Target, a type II toxin-antitoxin system RelE/ParE family toxin from Levilactobacillus parabrevis: MEFQYYDWEEFKRFLNSLPNKDATELTELIFKIQKVGFSFSAKQQWIKKLSQNLYEIRSRRANNIQRVVYFHVENHIFVISHGFTKKTNKIPLHEINKAKRRKVIYLTRKDLHND

Starting design, a 75-residue minibinder: EESSFEKLLYHFVSQLVNSMEDDSGKKSASKSLKVLVERVGSETIFKILQKIRSKSSNKKAVDLVKKRLEKIVKE

Co-folded model of the target and the binder:
């Protein structure tokens, strides 16, 4: 798996907003998922499907719960939409909708670029 | 022209350097370096550390990470 970023500067700001240990844990998990791939990562419960072509990376350190939402583009290429800190038991609908909008925009741009 | 992987890697190594300024971060930095060496190899991390060192006002923290990386390579 190879992760690209819908908006790298936004994702960097998210990582910088976390306590250093929380950001380190999330970043290490992203590297592990890229190395071992989808099947093993799903077995470890590091990732979970949210909806059609929408997935989450699940990072937790103590009571701090980080989520990163991503989608598949083609082959081994995946795009991270964004990350957020989970404050409740459920992912807020606005975070899911943000990722869905970014997925549509990204895939539409890619199709036009591949004309 | 930095790939998305290189962007994350550079940011992560920068976070490790910053964590060396804090005693609570030093132990976890060694564990993180071991994982990173296995993923990308030590040469890549040394090159990134040199880049960070050239831009950083806190060269001592960079040198601490470099020394820990050297220990890991010898093991």
């Amino acid at each position: 798996m190879e992760f690209q970023y819908y908006d790298w500067e936004e994702f960097k700001r998210f990582l910088n907003s976390l306590p250093n240990k929380d950001a380190t844990e999330l970043t290490e998990l992203i590297f592990k998922i890229q190395k071992v791939g989808f099947s093993f990562s799903a077995k470890q419960q590091w990732i979970k499907k949210l909806s059609q072509n929408l997935y989450e990376i699940r990072s937790r350190r103590a009571n701090n719960i980080q989520r990163v939402v991503y989608f598949h583009v083609e082959n081994h290429i995946f795009v991270i939409s964004h990350g957020f800190t989970k404050k409740t038991n459920k992912i807020p609908l606005h975070e899911i909708n943000k990722a869905k909008r970014r997925k549509v925009i990204y895939l539409t741009r890619k199709d036009l670029h591949n004309d | 022209e930095e790939s998305s992987f290189e962007k994350l890697l550079y940011h992560f190594v920068s976070q490790l350097v910053n964590s060396m300024e804090d005693d609570s971060g030093k132990k976890s930095a060694s564990k993180s370096l071991k994982v990173l060496v296995e993923r990308v190899g030590s040469e890549t991390i040394f090159k990134i550390l040199q880049k960070i060192r050239s831009k950083s006002s806190n060269k001592k923290a960079v040198d601490l990470v470099k020394k820990r990386l050297e220990k890991i390579v010898k093991e």

The site is a mostly helical face of the toxin, where Trp8, Leu15, Ile30 and Phe31 offer nonpolar surface, bordered by polar residues such as Asn16 and Glu28. The binder lays its first helix across this face, with its second helix alongside. All structures here are computer models, and every binding outcome is predicted from them rather than measured.

Q: What does L8R/S32Q/L36E do to the starting design?

A: Binder Leu8 sits among the target's Trp8, Thr27, Ile30 and Phe31. On the binder's second helix, Ser32 hydrogen-bonds to target Glu28 and Leu36 rests on target Phe31. The changes are predicted to weaken binding greatly, leaving no reliable pose. Putting charges against nonpolar surface is a likely cause.

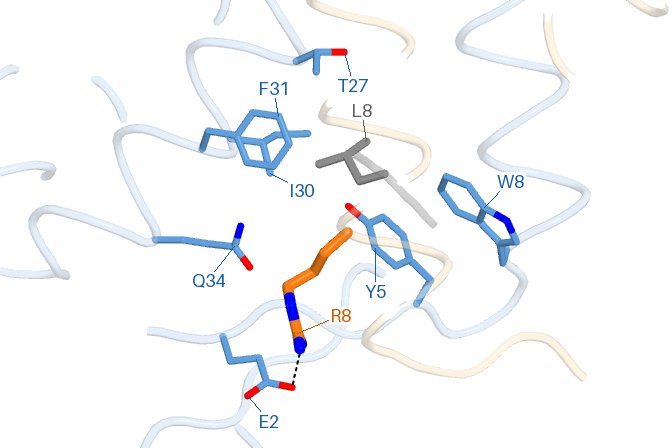
L8R near target Trp8, Ile30 and Phe31, with the old side chain gray, the new one orange and target residues blue. These views use one predicted model apiece and draw its polar contacts as dashes; a bond that most other predictions lack is treated as absent in the text.

Q: How does K7L/L9K/F12Y fare?

A: Binder Lys7 lies against target Trp8, while binder Leu9 and Phe12 meet target Phe31, with Phe12 also covering target Thr24, Thr27 and Glu28. Predicted binding is much weaker, and the model cannot place the binder with confidence. A lysine beside target Phe31 may be costly, but no change is isolated.

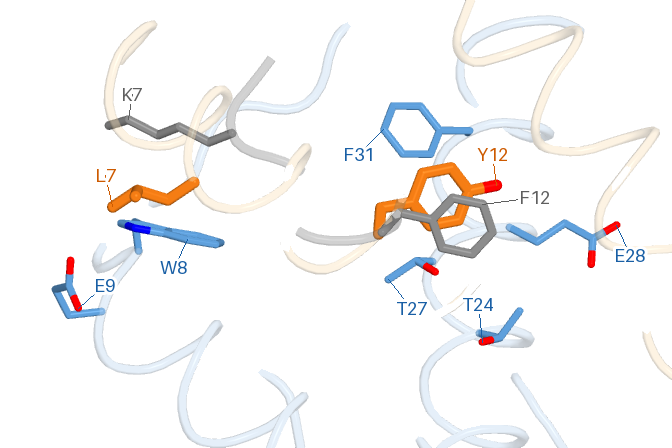
F12Y and K7L with target Trp8, Thr27, Glu28 and Phe31.

Q: What happens with Q15F?

A: Binder Gln15, on the first helix, only grazes the target's Leu15, Ala23 and Thr27. The change is predicted to strengthen binding greatly and is carried forward. Phenylalanine packs against all of these and target Thr24, probably covering nonpolar surface that glutamine leaves unused. Its backbone hydrogen-bonds to target Asn20, as do binder Asn18 and Ser19, while binder Ser24 bonds to target Lys21. Binder His11 loses its hold on target Leu15 and Asn16.

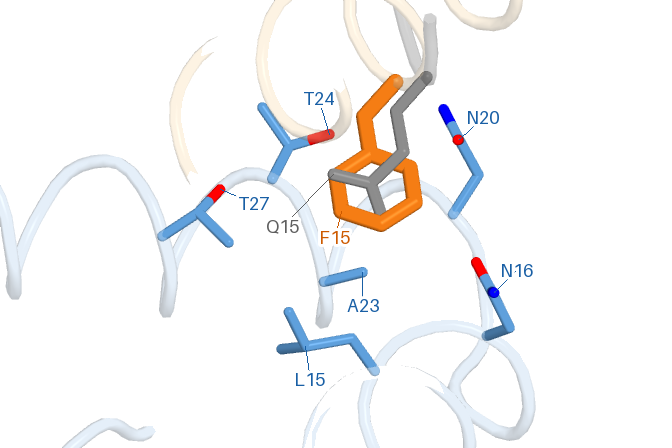
Q15F with target Leu15, Asn20, Ala23, Thr24 and Thr27.

Q: With Phe15 in the binder, what about H11E/S14K/S32N/R39S?

A: Binder His11 leans on target Trp8 and Lys12, and binder Ser14 has no steady partner. Binder Ser32 bonds to target Glu28, while binder Arg39 meets target Lys35 and the backbone of target Phe31. The set is predicted to strengthen binding and becomes the best design so far.

The binder's Glu11 keeps the histidine's packing, and both it and the new Lys14 hydrogen-bond to target Asn16. These bonds may outweigh the contacts given up at positions 32 and 39, though the credit cannot be divided.

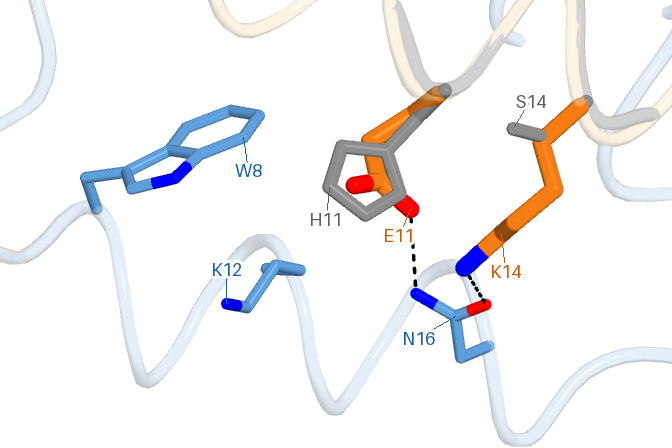
H11E and S14K with target Trp8, Lys12 and Asn16.

Q: Where does F12K/L16H/S24D lead?

A: Binder Phe12 covers target Thr27, Glu28 and Phe31, binder Leu16 brushes target Thr24, and binder Ser24 bonds to target Lys21. Predicted binding weakens sharply, with no dependable pose. Burying lysine's charge mid-interface could be responsible, as could the other changes.

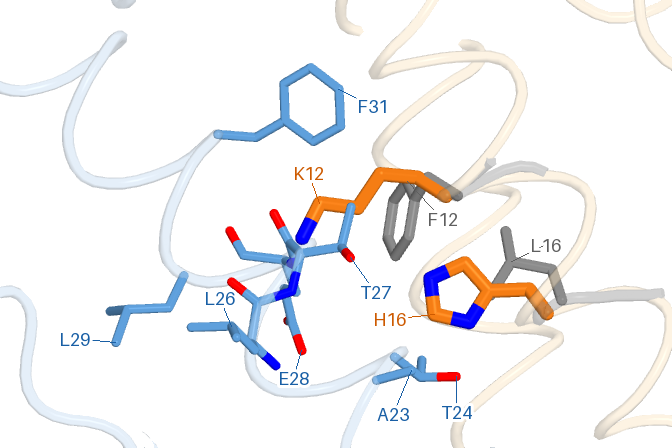
F12K and L16H overlaid on the earlier design's pose, with target Thr24, Thr27, Glu28 and Phe31.

Q: What is the effect of S4L?

A: Binder Ser4, at the start of the first helix, touches Tyr5 on a target strand. Leucine here is predicted to weaken binding. It reaches target Gln4 and Trp8 as well, so the contacts do not explain the loss. Perhaps it suits the helix's first turn less well.

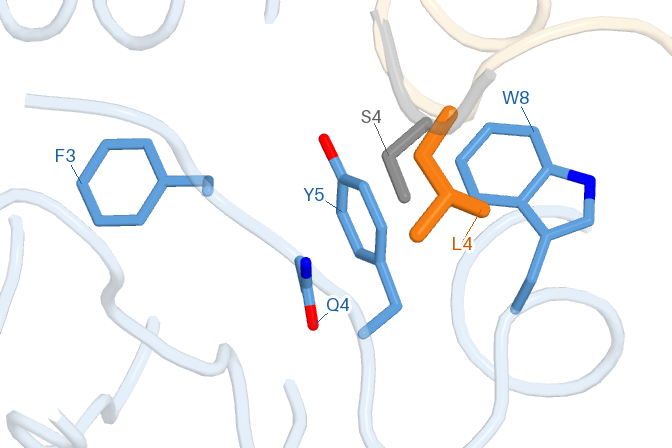
S4L with target Gln4, Tyr5 and Trp8.

Q: And E1Q/F12G/L16I?

A: Binder Glu1 has no steady target contact, while binder Phe12 spans target Thr27, Glu28 and Phe31 and binder Leu16 skims target Thr24. Predicted binding is about unchanged, and the changes are not kept.

Glycine hardly reaches the target, and the binder's Asn18 and Ser19 let go of target Asn20. However, binder Asn32 now packs against target Thr24, and binder Val35 against target Glu28 and Lys32. The second helix may be compensating for the missing ring.

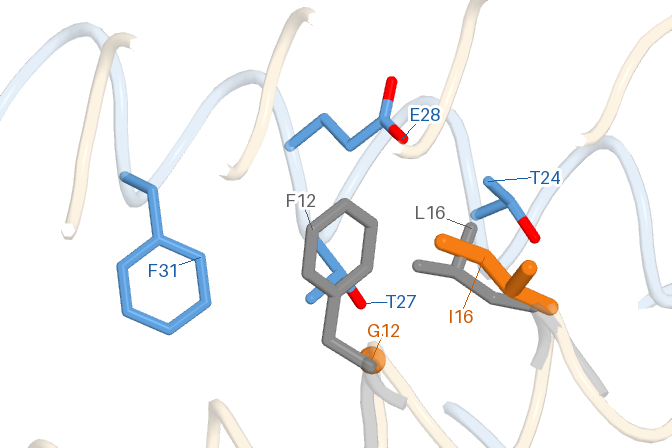
F12G and L16I with target Thr24, Thr27, Glu28 and Phe31.

Q: What comes of L8K/F15Y/S19I/N32L?

A: Binder Leu8 occupies the patch between target Trp8 and Phe31, and binder Phe15 the one around target Leu15 and Ala23. Binder Ser19 bonds to target Asn20, and binder Asn32 skims target Thr24 and Glu28. The set is predicted to weaken binding severely and yields no trustworthy pose. Both patches receive more polar side chains, which may be the trouble.

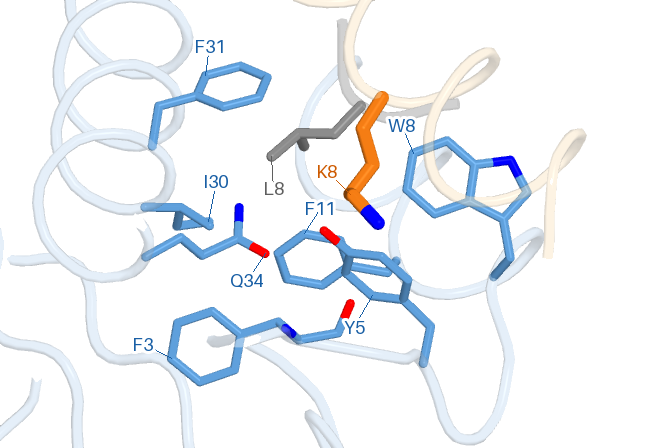
L8K overlaid on the earlier design's pose, with target Trp8, Ile30 and Phe31.

Q: How does S4P compare?

A: Binder Ser4 rests on target Tyr5. The swap leaves predicted binding essentially level and is not adopted. Proline adds contact with target Gln4, and is probably tolerated because it fits comfortably in a helix's first turn.

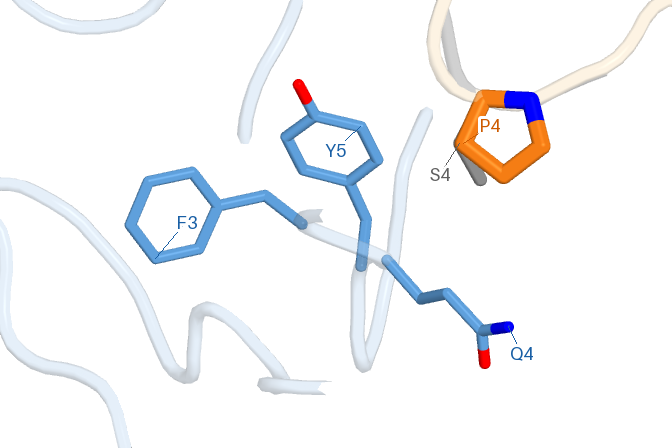
S4P with target Phe3, Gln4 and Tyr5.

Q: What about the combination S4P/F5Y/S19G?

A: Binder Ser4 touches target Tyr5, binder Phe5 lies on target Phe31, and binder Ser19 bonds to target Asn20. Together the changes are predicted to strengthen binding, making this the best design so far.

Proline again meets target Gln4 and Tyr5, tyrosine keeps the aromatic contact with target Phe31, and glycine barely reaches target Asn20. Binder Lys31 gains a salt bridge to target Glu28, which may help. Since S4P alone is neutral, the gain probably needs at least one of the other changes.

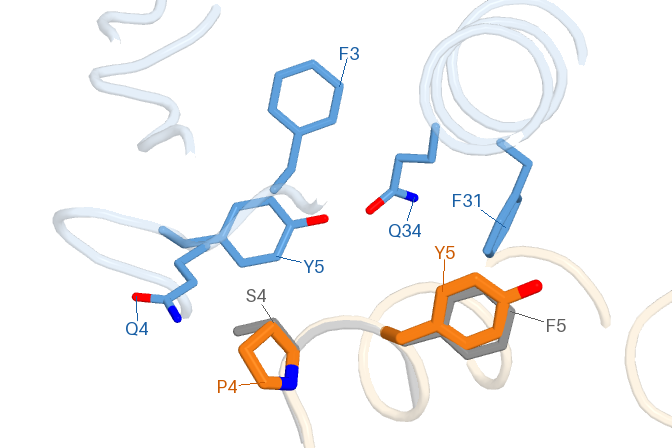
S4P and F5Y with target Gln4, Tyr5 and Phe31.

Q: What does G25D do?

A: Binder Gly25, early in the second helix, makes no steady target contact. The change is predicted to weaken binding. Aspartate forms a salt bridge with target Lys21, but binder Asp22 loses its own bridge to that lysine, and binder Lys31 and Asn32 lose target Glu28. The new pairing appears to displace existing ones.

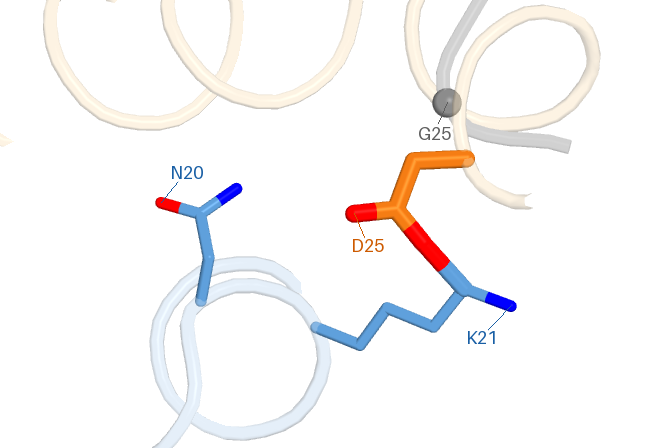
G25D with target Asn20 and Lys21.

Q: How does Y5A/L8F/F12V/F15H turn out?

A: Binder Tyr5, Leu8 and Phe12 surround target Phe31, while binder Phe15 covers target Leu15, Asn16, Ala23 and Thr24. Predicted binding drops steeply.

The new Phe8 keeps leucine's partners and adds target Tyr5, but alanine loses contact and valine only grazes target Thr27. Histidine bonds to target Asn20, yet of the former packing retains just target Ala23. Thinner nonpolar coverage is a plausible explanation.

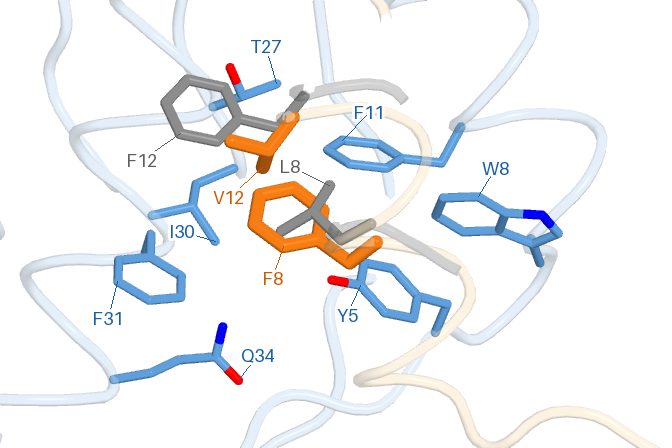
L8F and F12V with target Trp8, Thr27, Ile30 and Phe31.

Q: What follows from P4R/L8Y/F12V/N18S?

A: Binder Pro4 meets target Gln4 and Tyr5, binder Leu8 and Phe12 share target Thr27 and Phe31, and binder Asn18 bonds to target Asn20. The changes are predicted to weaken binding greatly, and no convincing pose emerges. Tyrosine may be too bulky or polar for leucine's place, though the other changes cloud that reading.

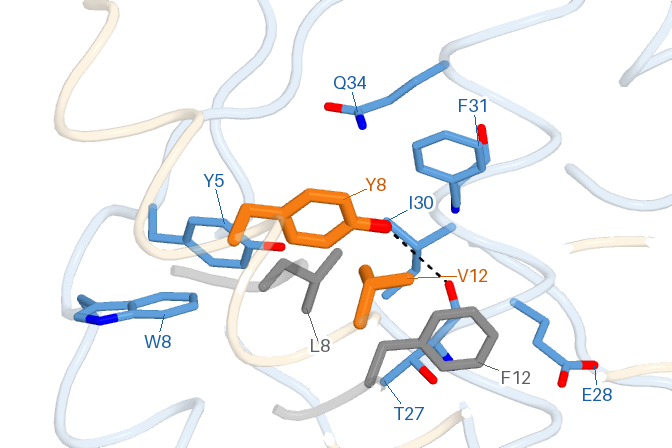
L8Y and F12V with target Trp8, Thr27, Ile30 and Phe31.

Q: And S24D/G25D/D63A?

A: Binder Ser24 bonds to target Lys21, while binder Gly25 and Asp63 have no steady target partners. Binding is predicted to weaken. The new Asp24 scarcely touches target Lys21, and Asp25 bridges to it in place of binder Asp22. The contacts with target Glu28 from binder Lys31 and Asn32 disappear, as with G25D alone, which points to that change.

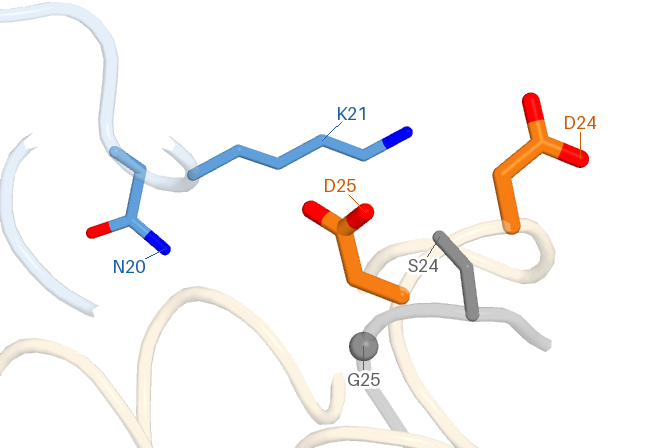
G25D and S24D with target Asn20 and Lys21.

Q: What is the result of N32S/S56T/S57K?

A: Binder Asn32 packs against target Glu28, and binder Ser56 and Ser57 sit in a loop without steady target contact. The result is weaker predicted binding. Serine regains its hydrogen bond to target Glu28, but binder Lys31 loses its salt bridge there, and binder Asp22 and Ser24 release target Lys21. The trade seems unfavorable.

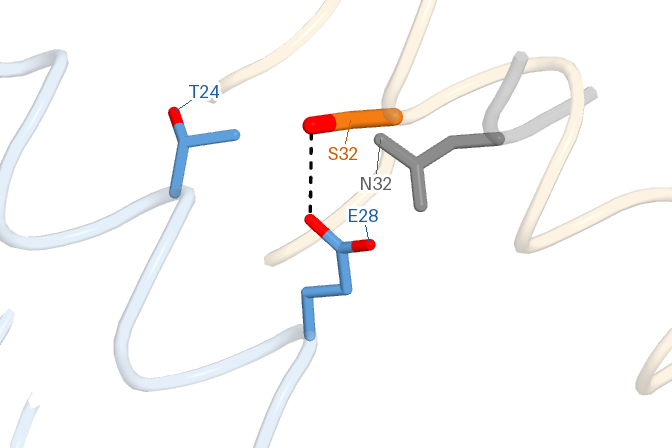
N32S with target Thr24 and Glu28.

Q: How does K7M/L8V/F12M fare?

A: Binder Lys7 lies on target Trp8, and binder Leu8 and Phe12 cover the surface from there to target Thr24 and Phe31. Although all the replacements are nonpolar, they are predicted to weaken binding substantially.

Valine picks up target Tyr5 but misses target Ile30, and the methionine at position 12 misses target Thr24. Polar links to target Asn16, Asn20 and Lys21 also drop away. Side-chain shape probably matters here alongside hydrophobicity.

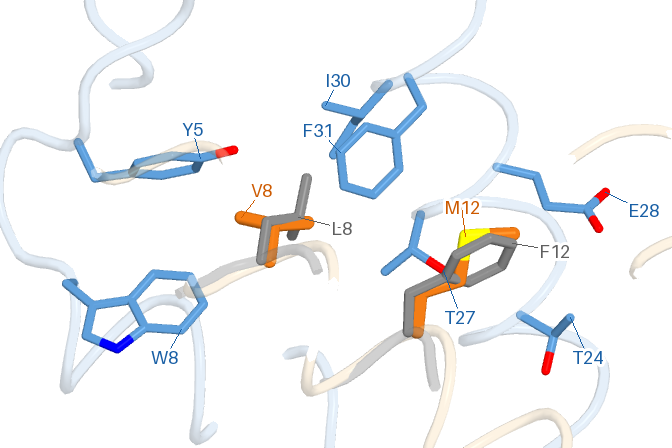
L8V and F12M with target Trp8, Thr24, Ile30 and Phe31.

Q: What happens with P4S/Y5E/F15L/S28D?

A: Binder Pro4 touches target Gln4 and Tyr5, and binder Tyr5 rests on target Phe31. Binder Phe15 covers the patch around target Leu15, while binder Ser28 skims target Thr24. This design is predicted to bind more weakly.

Glutamate barely meets target Phe31. Leucine keeps the backbone bond to target Asn20 but packs only against target Ala23, and the binder's hydrogen bonds to target Asn16 vanish. Losing both aromatic rings likely loosens the first helix's fit.

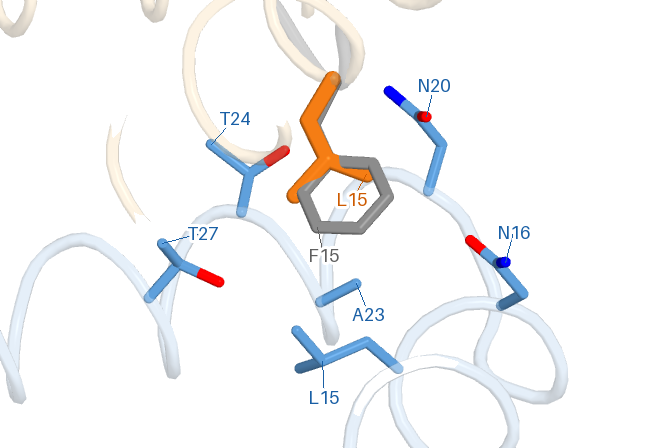
F15L with target Leu15, Asn16, Asn20 and Ala23.

Q: What about L8S/L16V/S28R/N32Q?

A: Binder Leu8 nestles among target Trp8, Thr27, Ile30 and Phe31. Binder Leu16 and Ser28 lightly touch target Thr24, and binder Asn32 meets target Glu28. Predicted binding is far weaker, with no credible pose. Small, polar serine may leave the nonpolar patch poorly filled.

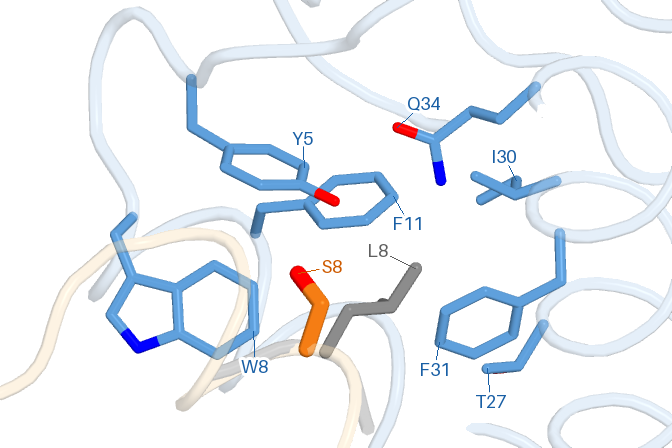
L8S overlaid on the earlier design's pose, with target Trp8, Ile30 and Phe31.

Q: Where does P4N/K7I/E11R/D22N lead?

A: Binder Pro4 sits by target Gln4 and Tyr5, and binder Lys7 on target Trp8. Binder Glu11 meets target Trp8, Lys12 and Asn16, while binder Asp22 pairs with target Lys21. The set is predicted to weaken binding greatly, and the pose is uncertain. Removing acids beside target lysines, and putting arginine in place of one, plausibly spoils the charge match.

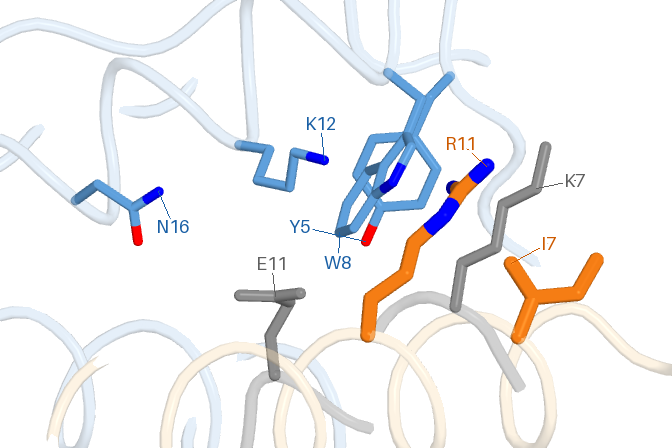
E11R and K7I with target Trp8, Lys12 and Asn16.

The best design overall combines Q15F, H11E/S14K/S32N/R39S and S4P/F5Y/S19G. It has a confidently modeled interface and is predicted to bind much more strongly than the start.

Final design: EESPYEKLLYEFVKFLVNGMEDDSGKKSASKNLKVLVESVGSETIFKILQKIRSKSSNKKAVDLVKKRLEKIVKE

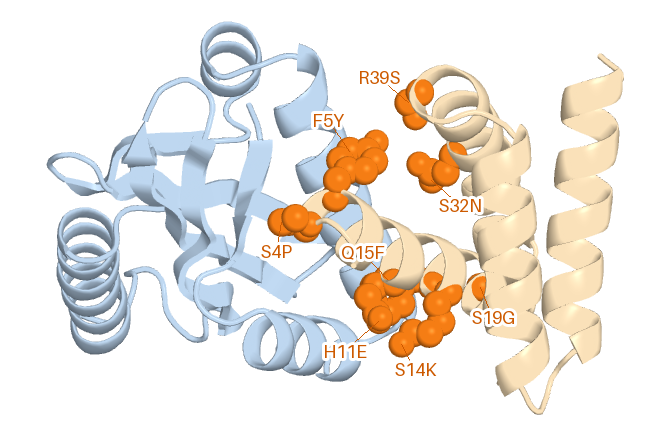
The whole final complex, with the target pale blue, the binder pale orange and side chains that differ from the start as orange spheres.

For this target, the predictions favor a helix with well-fitted nonpolar side chains at binder positions 8 and 15. Phenylalanine at 15, over target Leu15 and Ala23, is the clearest single gain. Leucine suits position 8, between target Trp8 and Phe31: every design replacing it is predicted to bind far more weakly, though each carries other changes too. Binder Tyr5, Leu9 and Phe12 complete the cover of target Phe31, although one design gives up the ring at 12 without a predicted penalty.

Around that core, the models favor polar partners: binder Glu11 and Lys14 for target Asn16, binder Asn18 for target Asn20, binder Asp22 and Ser24 for target Lys21, and binder Lys31 and Asn32 for target Glu28. Position 4 does better with serine or proline than leucine. The predictions argue against charges in the nonpolar core, a positive residue at 11 facing target Lys12, and an aspartate at 25, whose new salt bridge comes at the expense of existing ones.